An exposed phenylalanine on a β-strand marked the binding site on the ribosome-associated translation inhibitor RaiA from Sinomicrobium. Charged residues lay on the surrounding strands, and a helix bordered one side. The binder was a 126-residue nanobody, numbered sequentially along its chain rather than by an antibody scheme. All structures and outcomes were computed, not measured, with each design judged at its predicted interface.

Target sequence (possibly a single domain): MKTDVHFVKLNTSKRIEDLTVKKIDTLTKKFDWVIKADVFFKQDPSSDGKGKICEIHLSVPGPEIFASSDKTSFEASLAETLDSIRKQLNKRKQQLNPR

Starting nanobody: EVQLVESGGGLVQPGGSLRLSCAASGRTDSFRAVAWFRQAPGQEREFVAGIFILPGSTLYADSVRGRFTNSRDNSKNTLYLQMNSLRAEDTAVYYCAAVREYSSDTFPSPEGWDYWGQGTLVTVSS

Modelled complex:
């Protein structure tokens, strides 16, 4: 399983990249049918204190699994996005193994 | 304030074509996805086509795949839906929608979208 991390109009961050890869590897340990993860980080120039965006698209059997979050830090957005991804992976696992 | 205004609806014969436009104004730079939904009489609002802003790719409902093309012009903050090979079952009010956060579970569901236009009517009738 391959994880690509993209920083869209942002300076790269090895800390965020390493955190992302580690958390995705941990999350997908029990979903060996996940083919690829594409992760996008972007900062939206917003005055409301949000705009630290994380978006994840997983290549899996069947329709793509994806989520996006817009929070006050990249760590918060990553955490919320991964929580959504985890819930969706559990659903897909049941669909692939209905019994 | 964010506003979405649809236009381009009308009466068209089966097999015909129509192009819908959705003009967005206000704070549109926070949108992460934009989409078209539609609602036929007596039916629930259903997903038609959506664009993921960051990847730039498009997701289509199976019923319109190959017939409809969803595109976006960032310079005009405008979303387009080119509808070809129209059928009677495509008759509906078409809505433009935008969202700041989404997932696979919420993307096809009307409840998962933050901003809506007022709709434009498309009638496909012989």
């Amino acid at each position: 399983m391959k994880t690509d991390v993209h920083f869209v109009k942002l300076n790269t961050s090895k800390r965020i990249e390493d955190l992302t890869v580690k958390k995705i590897d941990t999350l997908t340990k029990k979903f060996d049918w996940v083919i690829k993860a594409d992760v996008f980080f972007k900062q939206d120039p917003s005055s409301d204190g949000k705009g630290k965006i994380c978006e994840i698209h997983l290549s899996v059997p069947g329709p793509e699994i994806f989520a996006s979050s817009d929070k006050t830090s990249f760590e918060a957005s990553l955490a919320e996005t991964l929580d959504s991804i985890r819930k969706q992976l559990n659903k897909r696992k049941q669909q692939l193994n209905p019994r | 304030e964010v506003q979405l205004v649809e236009s381009g609806g009308g009466l068209v014969q089966p097999g015909g074509s129509l192009r819908l436009s959705c003009a967005a104004s206000g704070r549109t730079d926070s949108f992460r996805a934009v989409a078209w939904f539609r609602q036929a009489p007596g039916q629930e609002r259903e997903f038609v086509a959506g664009i993921f802003i960051l990847p730039g790719s498009t997701l289509y409902a199976d019923s319109v795949r190959g017939r409809f093309t969803n595109s976006r012009d960032n310079s005009k903050n405008t979303l387009y839906l080119q509808m070809n090979s129209l059928r009677a079952e495509d008759t509906a009010v078409y809505y433009c929608a935008a969202v700041r956060e989404y997932s696979s579970d919420t993307f096809p569901s009307p409840e998962g979208w933050d901003y809506w236009g007022q709709g434009t009517l498309v009638t496909v009738s012989s």

The target's phenylalanine, F66, touched the binder's CDR2 and CDR3 loops, while CDR1 lay near target D44. The starting nanobody served as the first running best, and each design was made from, and compared with, the running best at the time.

## Design 1

Mutating S to R at position 104 and D to N at position 105 was strongly disfavored by the calculation. In CDR3, S104 had hydrogen-bonded to target Q88 and the backbone of E64 and F66, while D105 formed a salt bridge with target K91. No reliable pose emerged. Arginine may have crowded the serine's space, and asparagine lacks the charge that complemented K91.

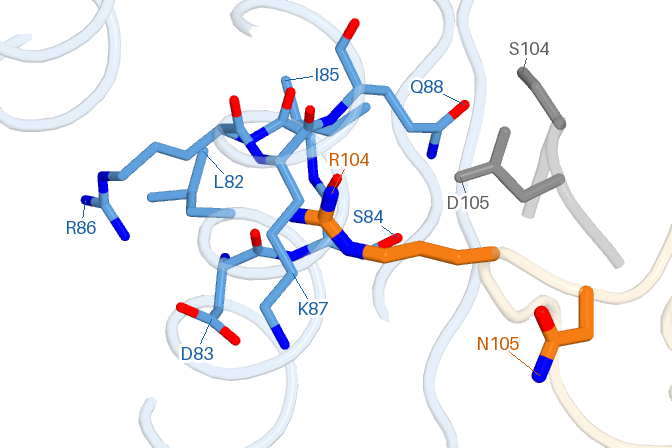
S to R at position 104 and D to N at position 105 on the earlier pose near target S84, K87 and Q88, with old side chains gray, new ones orange and target residues blue. In every panel, a dashed line is a polar contact in that particular model; the description keeps to bonds found in a majority of the models.

## Design 2

L to W at position 54, E to V at position 101 and S to K at position 104 were together heavily disfavored. In CDR2, L54 had rested against target F40, K42 and E55. In CDR3, E101 had hydrogen-bonded to the backbone of target D70 and paired with K71. The binder could not be placed with confidence, perhaps because of the added bulk or the loss of polar contacts.

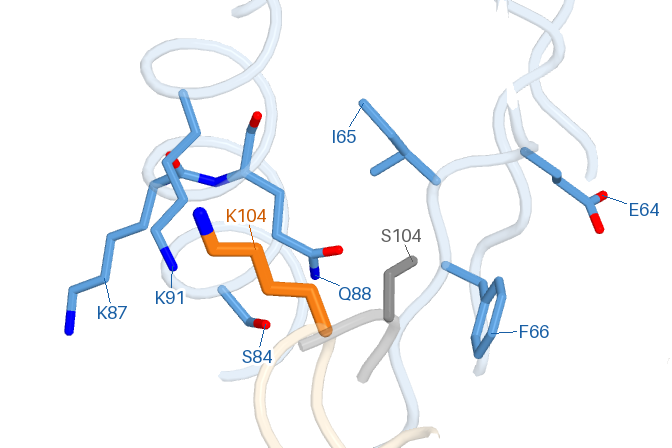
S to K at position 104 on the earlier pose, near target E64, F66 and Q88.

## Design 3

The next design combined E to I at position 101, Y to P at position 102 and S to G at position 104, and the calculation strongly disfavored it. Binder Y102 had hydrogen-bonded to target E55 and paired backbone to backbone with S68. Proline has no backbone NH and suits strand pairing poorly, while glycine removes the hydroxyl of S104. Either could have contributed to the uncertain pose.

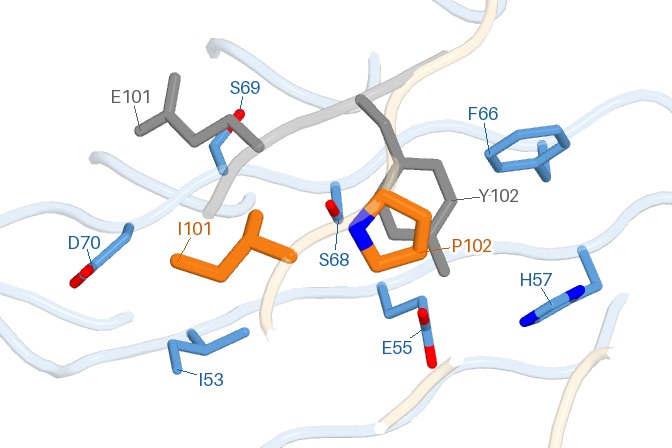
Y to P at position 102 and E to I at position 101, near target E55, S68 and D70.

## Design 4

R to S at position 27, F to H at position 52 and Y to I at position 102 were plainly disfavored. Binder R27 had only grazed target S46 and S47, but F52 had lain against H57 and F66. Isoleucine offers neither the ring nor the hydroxyl of Y102. No dependable pose remained to show which loss mattered.

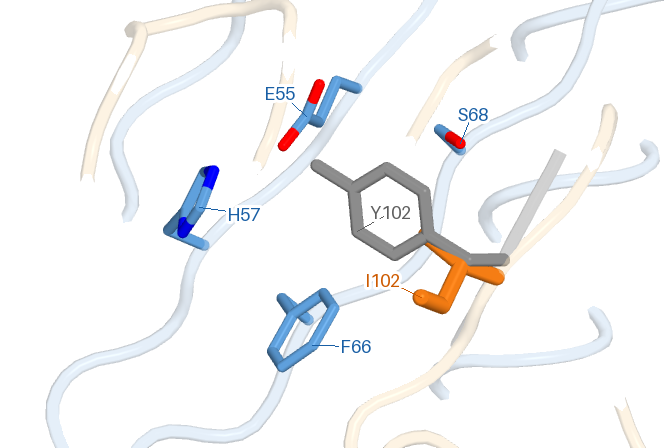
Y to I at position 102, near target E55, F66 and S68.

## Design 5

With E to S at position 101 and D to I at position 105, the design was disfavored by a wide margin. These binder acids had formed salt bridges with target K71 and K91, respectively. Neutralizing them may have weakened both ends of the CDR3 contact, although the pose was too uncertain to confirm this.

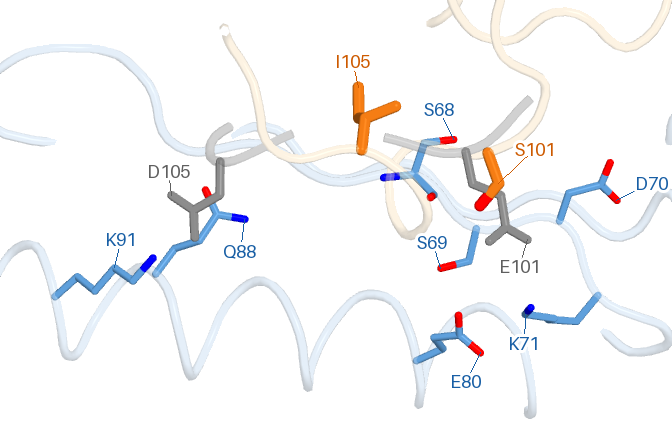
E to S at position 101 and D to I at position 105 on the earlier pose, near target K71 and K91.

## Design 6

D to Y at position 29, R to K at position 32 and F to R at position 52 were favored by the calculation, and this design became the running best. Binder R52 kept the phenylalanine's contacts with target H57 and F66, adding a hydrogen bond to H57 and a salt bridge with E64. Arginine probably suited this spot because its long stem can lie against rings while its tip reaches an acid.

In CDR1, Y29 settled against target D44 and P45, which the aspartate had scarcely reached. K32 kept the salt bridge with D44 without the arginine's close approach to the like-charged target K42. Elsewhere, binder L54 exchanged target K42 for V8, and the S104 backbone lost its hydrogen bond to target Q88.

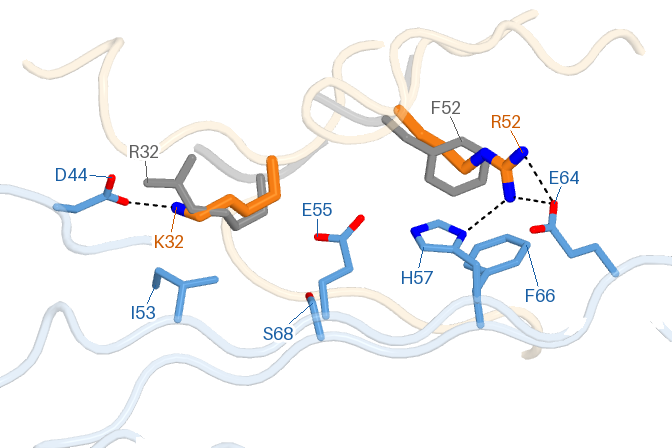
R to K at position 32 and F to R at position 52, near target D44, H57, E64 and F66.

## Design 7

L to V at position 59 with F to D at position 107 was strongly disfavored. Both binder residues, one in CDR2 and one in CDR3, had contacted target F66. A shorter side chain and a charged one presumably covered that ring less well, and no convincing pose was found.

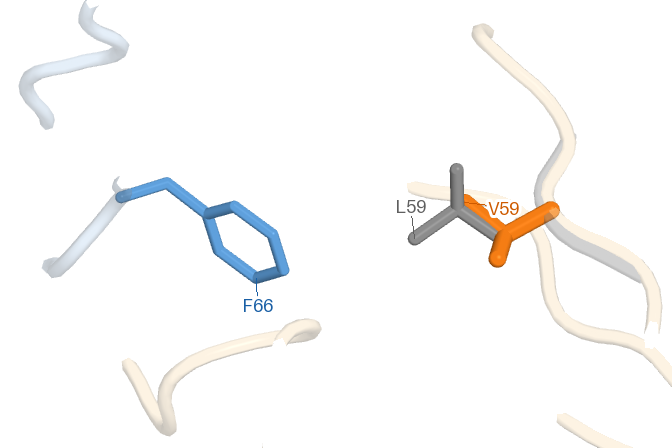
L to V at position 59 on the earlier pose, beside target F66.

## Design 8

Changing E to S at position 101 and Y to F at position 102 was also heavily disfavored, leaving the binder's placement unresolved. Phenylalanine keeps the ring that lay on target F66 but lacks the hydroxyl for bonding to E55. Serine also gave up the glutamate's reach toward the target D70 backbone, so the hydroxyl's role was not isolated.

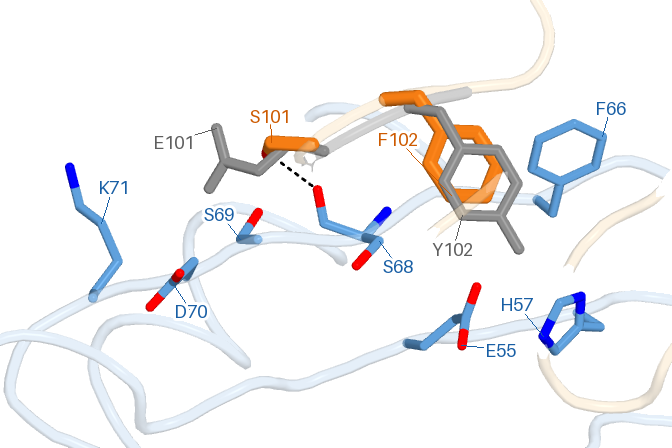
Y to F at position 102 and E to S at position 101, near target E55, F66 and D70.

## Design 9

Y to K at position 29, L to K at position 54 and S to G at position 104 were sharply disfavored. Binder Y29 had covered target P45, and L54 had met the nonpolar V8 and F40. Lysines may have fitted these surfaces poorly, and glycine again removed the serine hydroxyl. The pose was indeterminate.

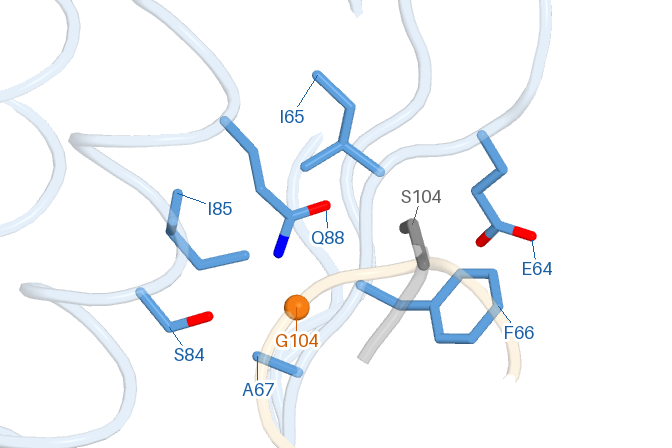
S to G at position 104 on the earlier pose, near target E64, F66 and Q88.

## Design 10

Mutations of L to M at position 54, L to F at position 59 and S to G at position 103 were strongly disfavored as a set. The original binder residues had touched target F40, F66 and A67, respectively. The leucine replacements stayed hydrophobic, so altered shape or a looser CDR3 may have mattered. Without a trustworthy pose, the cause remained open.

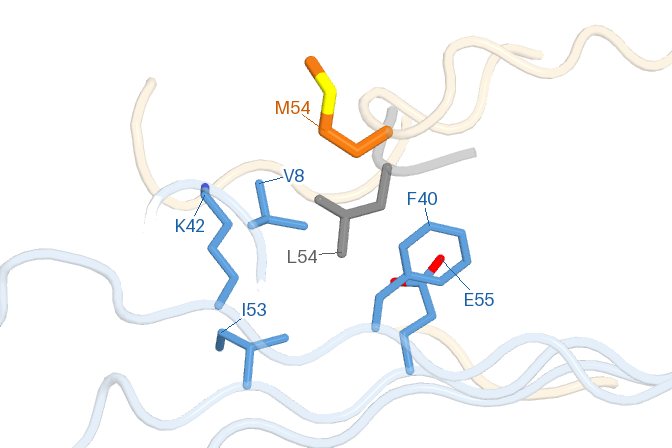
L to M at position 54 on the earlier pose, near target V8, F40 and E55.

## Design 11

For Y to I at position 29, S to R at position 30 and Y to S at position 102, the calculation was strongly unfavorable and gave no settled pose. Binder S30 had only brushed target D44, whereas the tyrosines had lain against P45 and F66. Serine retains a hydroxyl but is probably too short to reach target E55 as Y102 did.

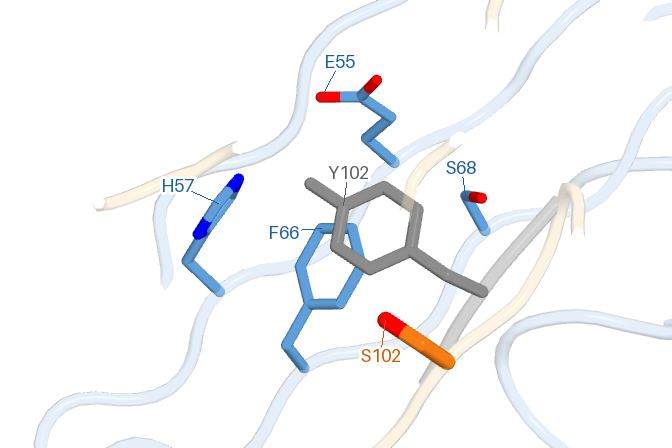
Y to S at position 102, near target E55, F66 and S68.

## Design 12

P to I at position 55, S to K at position 103 and F to K at position 107 were disfavored by a large margin. The original binder residues had touched target H57, A67 and F66, respectively. The new lysines may have been poor partners for the nonpolar A67 and F66. With the pose in doubt, the isoleucine's effect could not be separated.

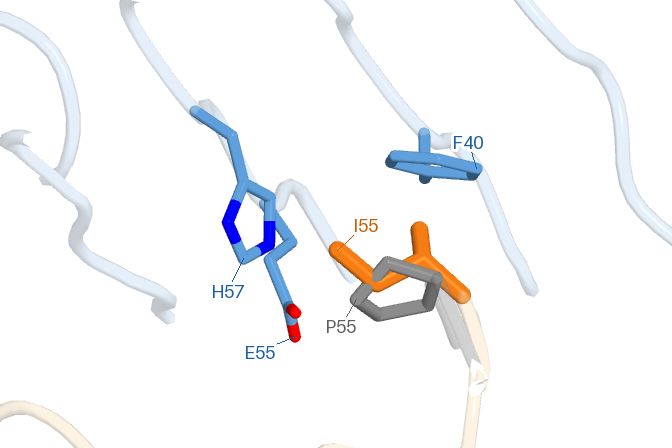
P to I at position 55 on the earlier pose, near target F40, E55 and H57.

## Design 13

Y to D at position 29, F to L at position 31 and K to R at position 32 were neither favored nor disfavored, and design 6 remained the running best. Binder D29 lost the contact with target P45, while R32 approached K42 and lacked the salt bridge with D44. Position 31 made no steady contact either way, and binder R27 gained a hydrogen bond to the target S46 backbone. Since reverting positions 29 and 32 had little net effect, R52 was the likeliest source of the earlier gain.

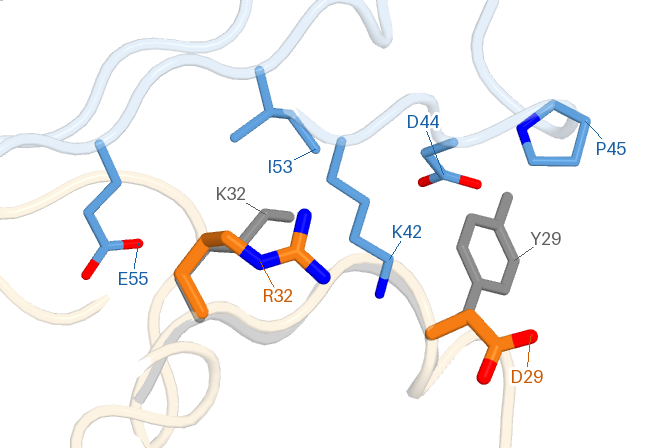
K to R at position 32 and Y to D at position 29, near target K42, D44 and P45.

## Design 14

R to I at position 52 and F to M at position 107 were strongly disfavored by the calculation. Isoleucine cannot reproduce the polar bonds of binder R52 to target H57 and E64, and methionine removed a ring from beside F66. Either loss might explain why no clear pose was obtained.

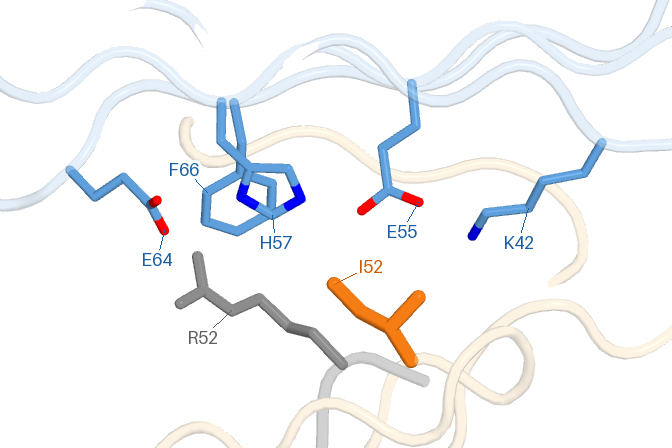
R to I at position 52, near target H57, E64 and F66.

## Design 15

F to L at position 31 and P to K at position 55 were strongly favored by the calculation, and both passed into the new running best. Binder P55 had touched only target H57, whereas K55 also lay against F40 and formed a salt bridge with D38. Neighboring binder L54 regained its contact with target K42.

Like R52, the lysine offered a long stem for the rings and a positive tip for an acid. It probably drove the gain, since L31 made no steady target contact and had appeared in the neutral design 13, but it was not tested alone.

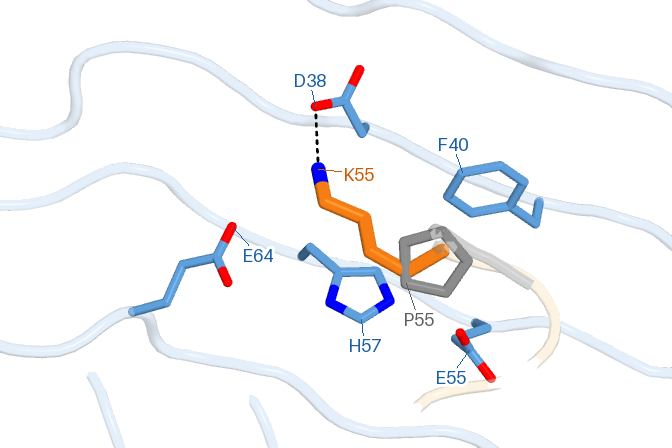
P to K at position 55, near target D38, F40 and H57.

## Design 16

L to F at position 54, Y to N at position 102 and F to W at position 107 were heavily disfavored. Larger rings may have crowded the places of binder L54, against target V8 and F40, and F107, against target F66. Asparagine lacks the length and flat face of Y102. The model offered no firm pose to distinguish these explanations.

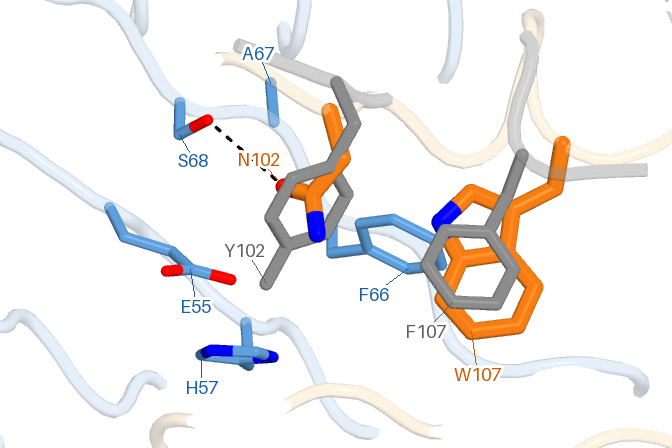
Y to N at position 102 and F to W at position 107, near target E55, F66 and S68.

## Design 17

The combination of L to R at position 54, R to D at position 100 and F to N at position 107 was strongly disfavored, and its pose was unreliable. Binder R100 had made only marginal contact with target S68. The likelier costs were a positive charge near target K42 and a polar side chain where F107 had covered F66.

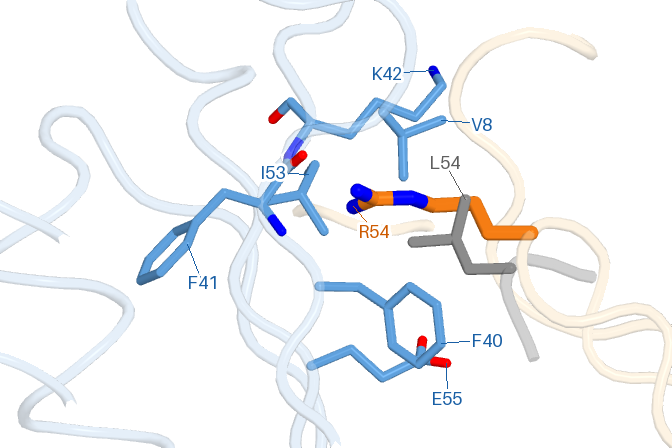
L to R at position 54 on the earlier pose, near target V8, F40 and K42.

## Design 18

Y to V at position 29, R to H at position 52 and E to D at position 101 were markedly disfavored by the calculation. The binder shifted, leaving V29 and H52 without steady contacts. D101 merely grazed target K87, whereas the glutamate had engaged S69 and D70. Binder K32 and K55 lost their salt bridges, and L59 left target F66. The shorter side chains may have been unable to hold the earlier pose.

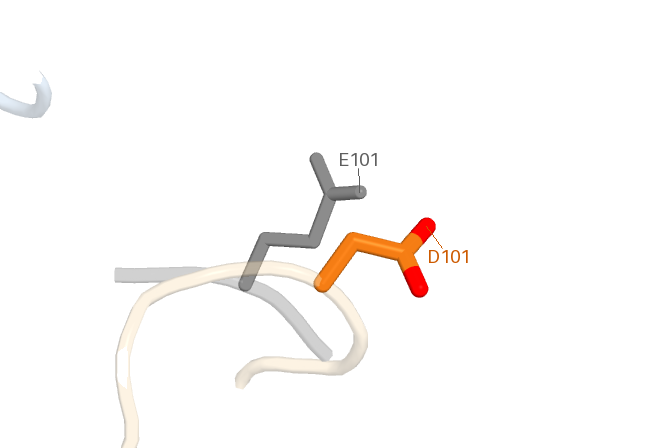
E to D at position 101, with the old binder laid onto the new pose and no target residue near enough to draw.

## What the predictions favored

Design 15 was the best overall, strongly favored over the start and with a confidently predicted interface. It carried Y29, L31, K32, R52 and K55 in place of the original residues.

Final nanobody: EVQLVESGGGLVQPGGSLRLSCAASGRTYSLKAVAWFRQAPGQEREFVAGIRILKGSTLYADSVRGRFTNSRDNSKNTLYLQMNSLRAEDTAVYYCAAVREYSSDTFPSPEGWDYWGQGTLVTVSS

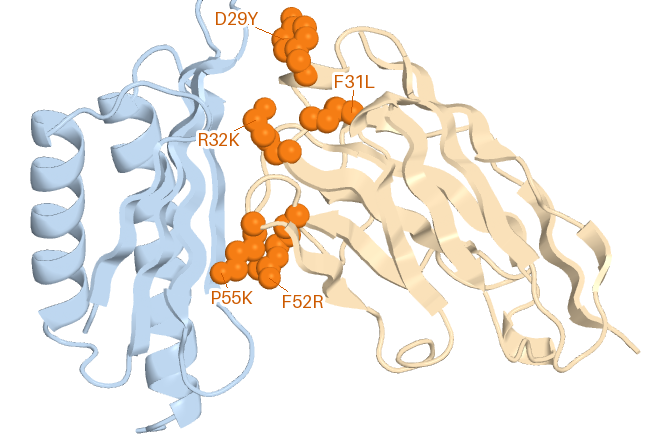
The final complex, with the target pale blue, the binder pale orange and side chains that differ from the start as orange spheres.

The predictions favored long, positive side chains at binder positions 52 and 55, lying across the target's rings to reach E64 and D38. Between them, a leucine at position 54 fitted against target V8 and F40. Binder L59, Y102 and F107 supplied nonpolar cover for target F66.

The favored designs also kept CDR3 intact: glutamate at 101 for the target D70 backbone, tyrosine at 102 for E55 and S68, small serines at 103 and 104 along the target strand, and aspartate at 105 for K91. CDR1 appeared more tolerant. Because mutations always came in groups, these preferences remain inferences. On that basis, the predictions argued against bulk or charge at position 54, shorter side chains at 52 and 101, replacing Y102 or S104, and stripping hydrophobic contact from target F66.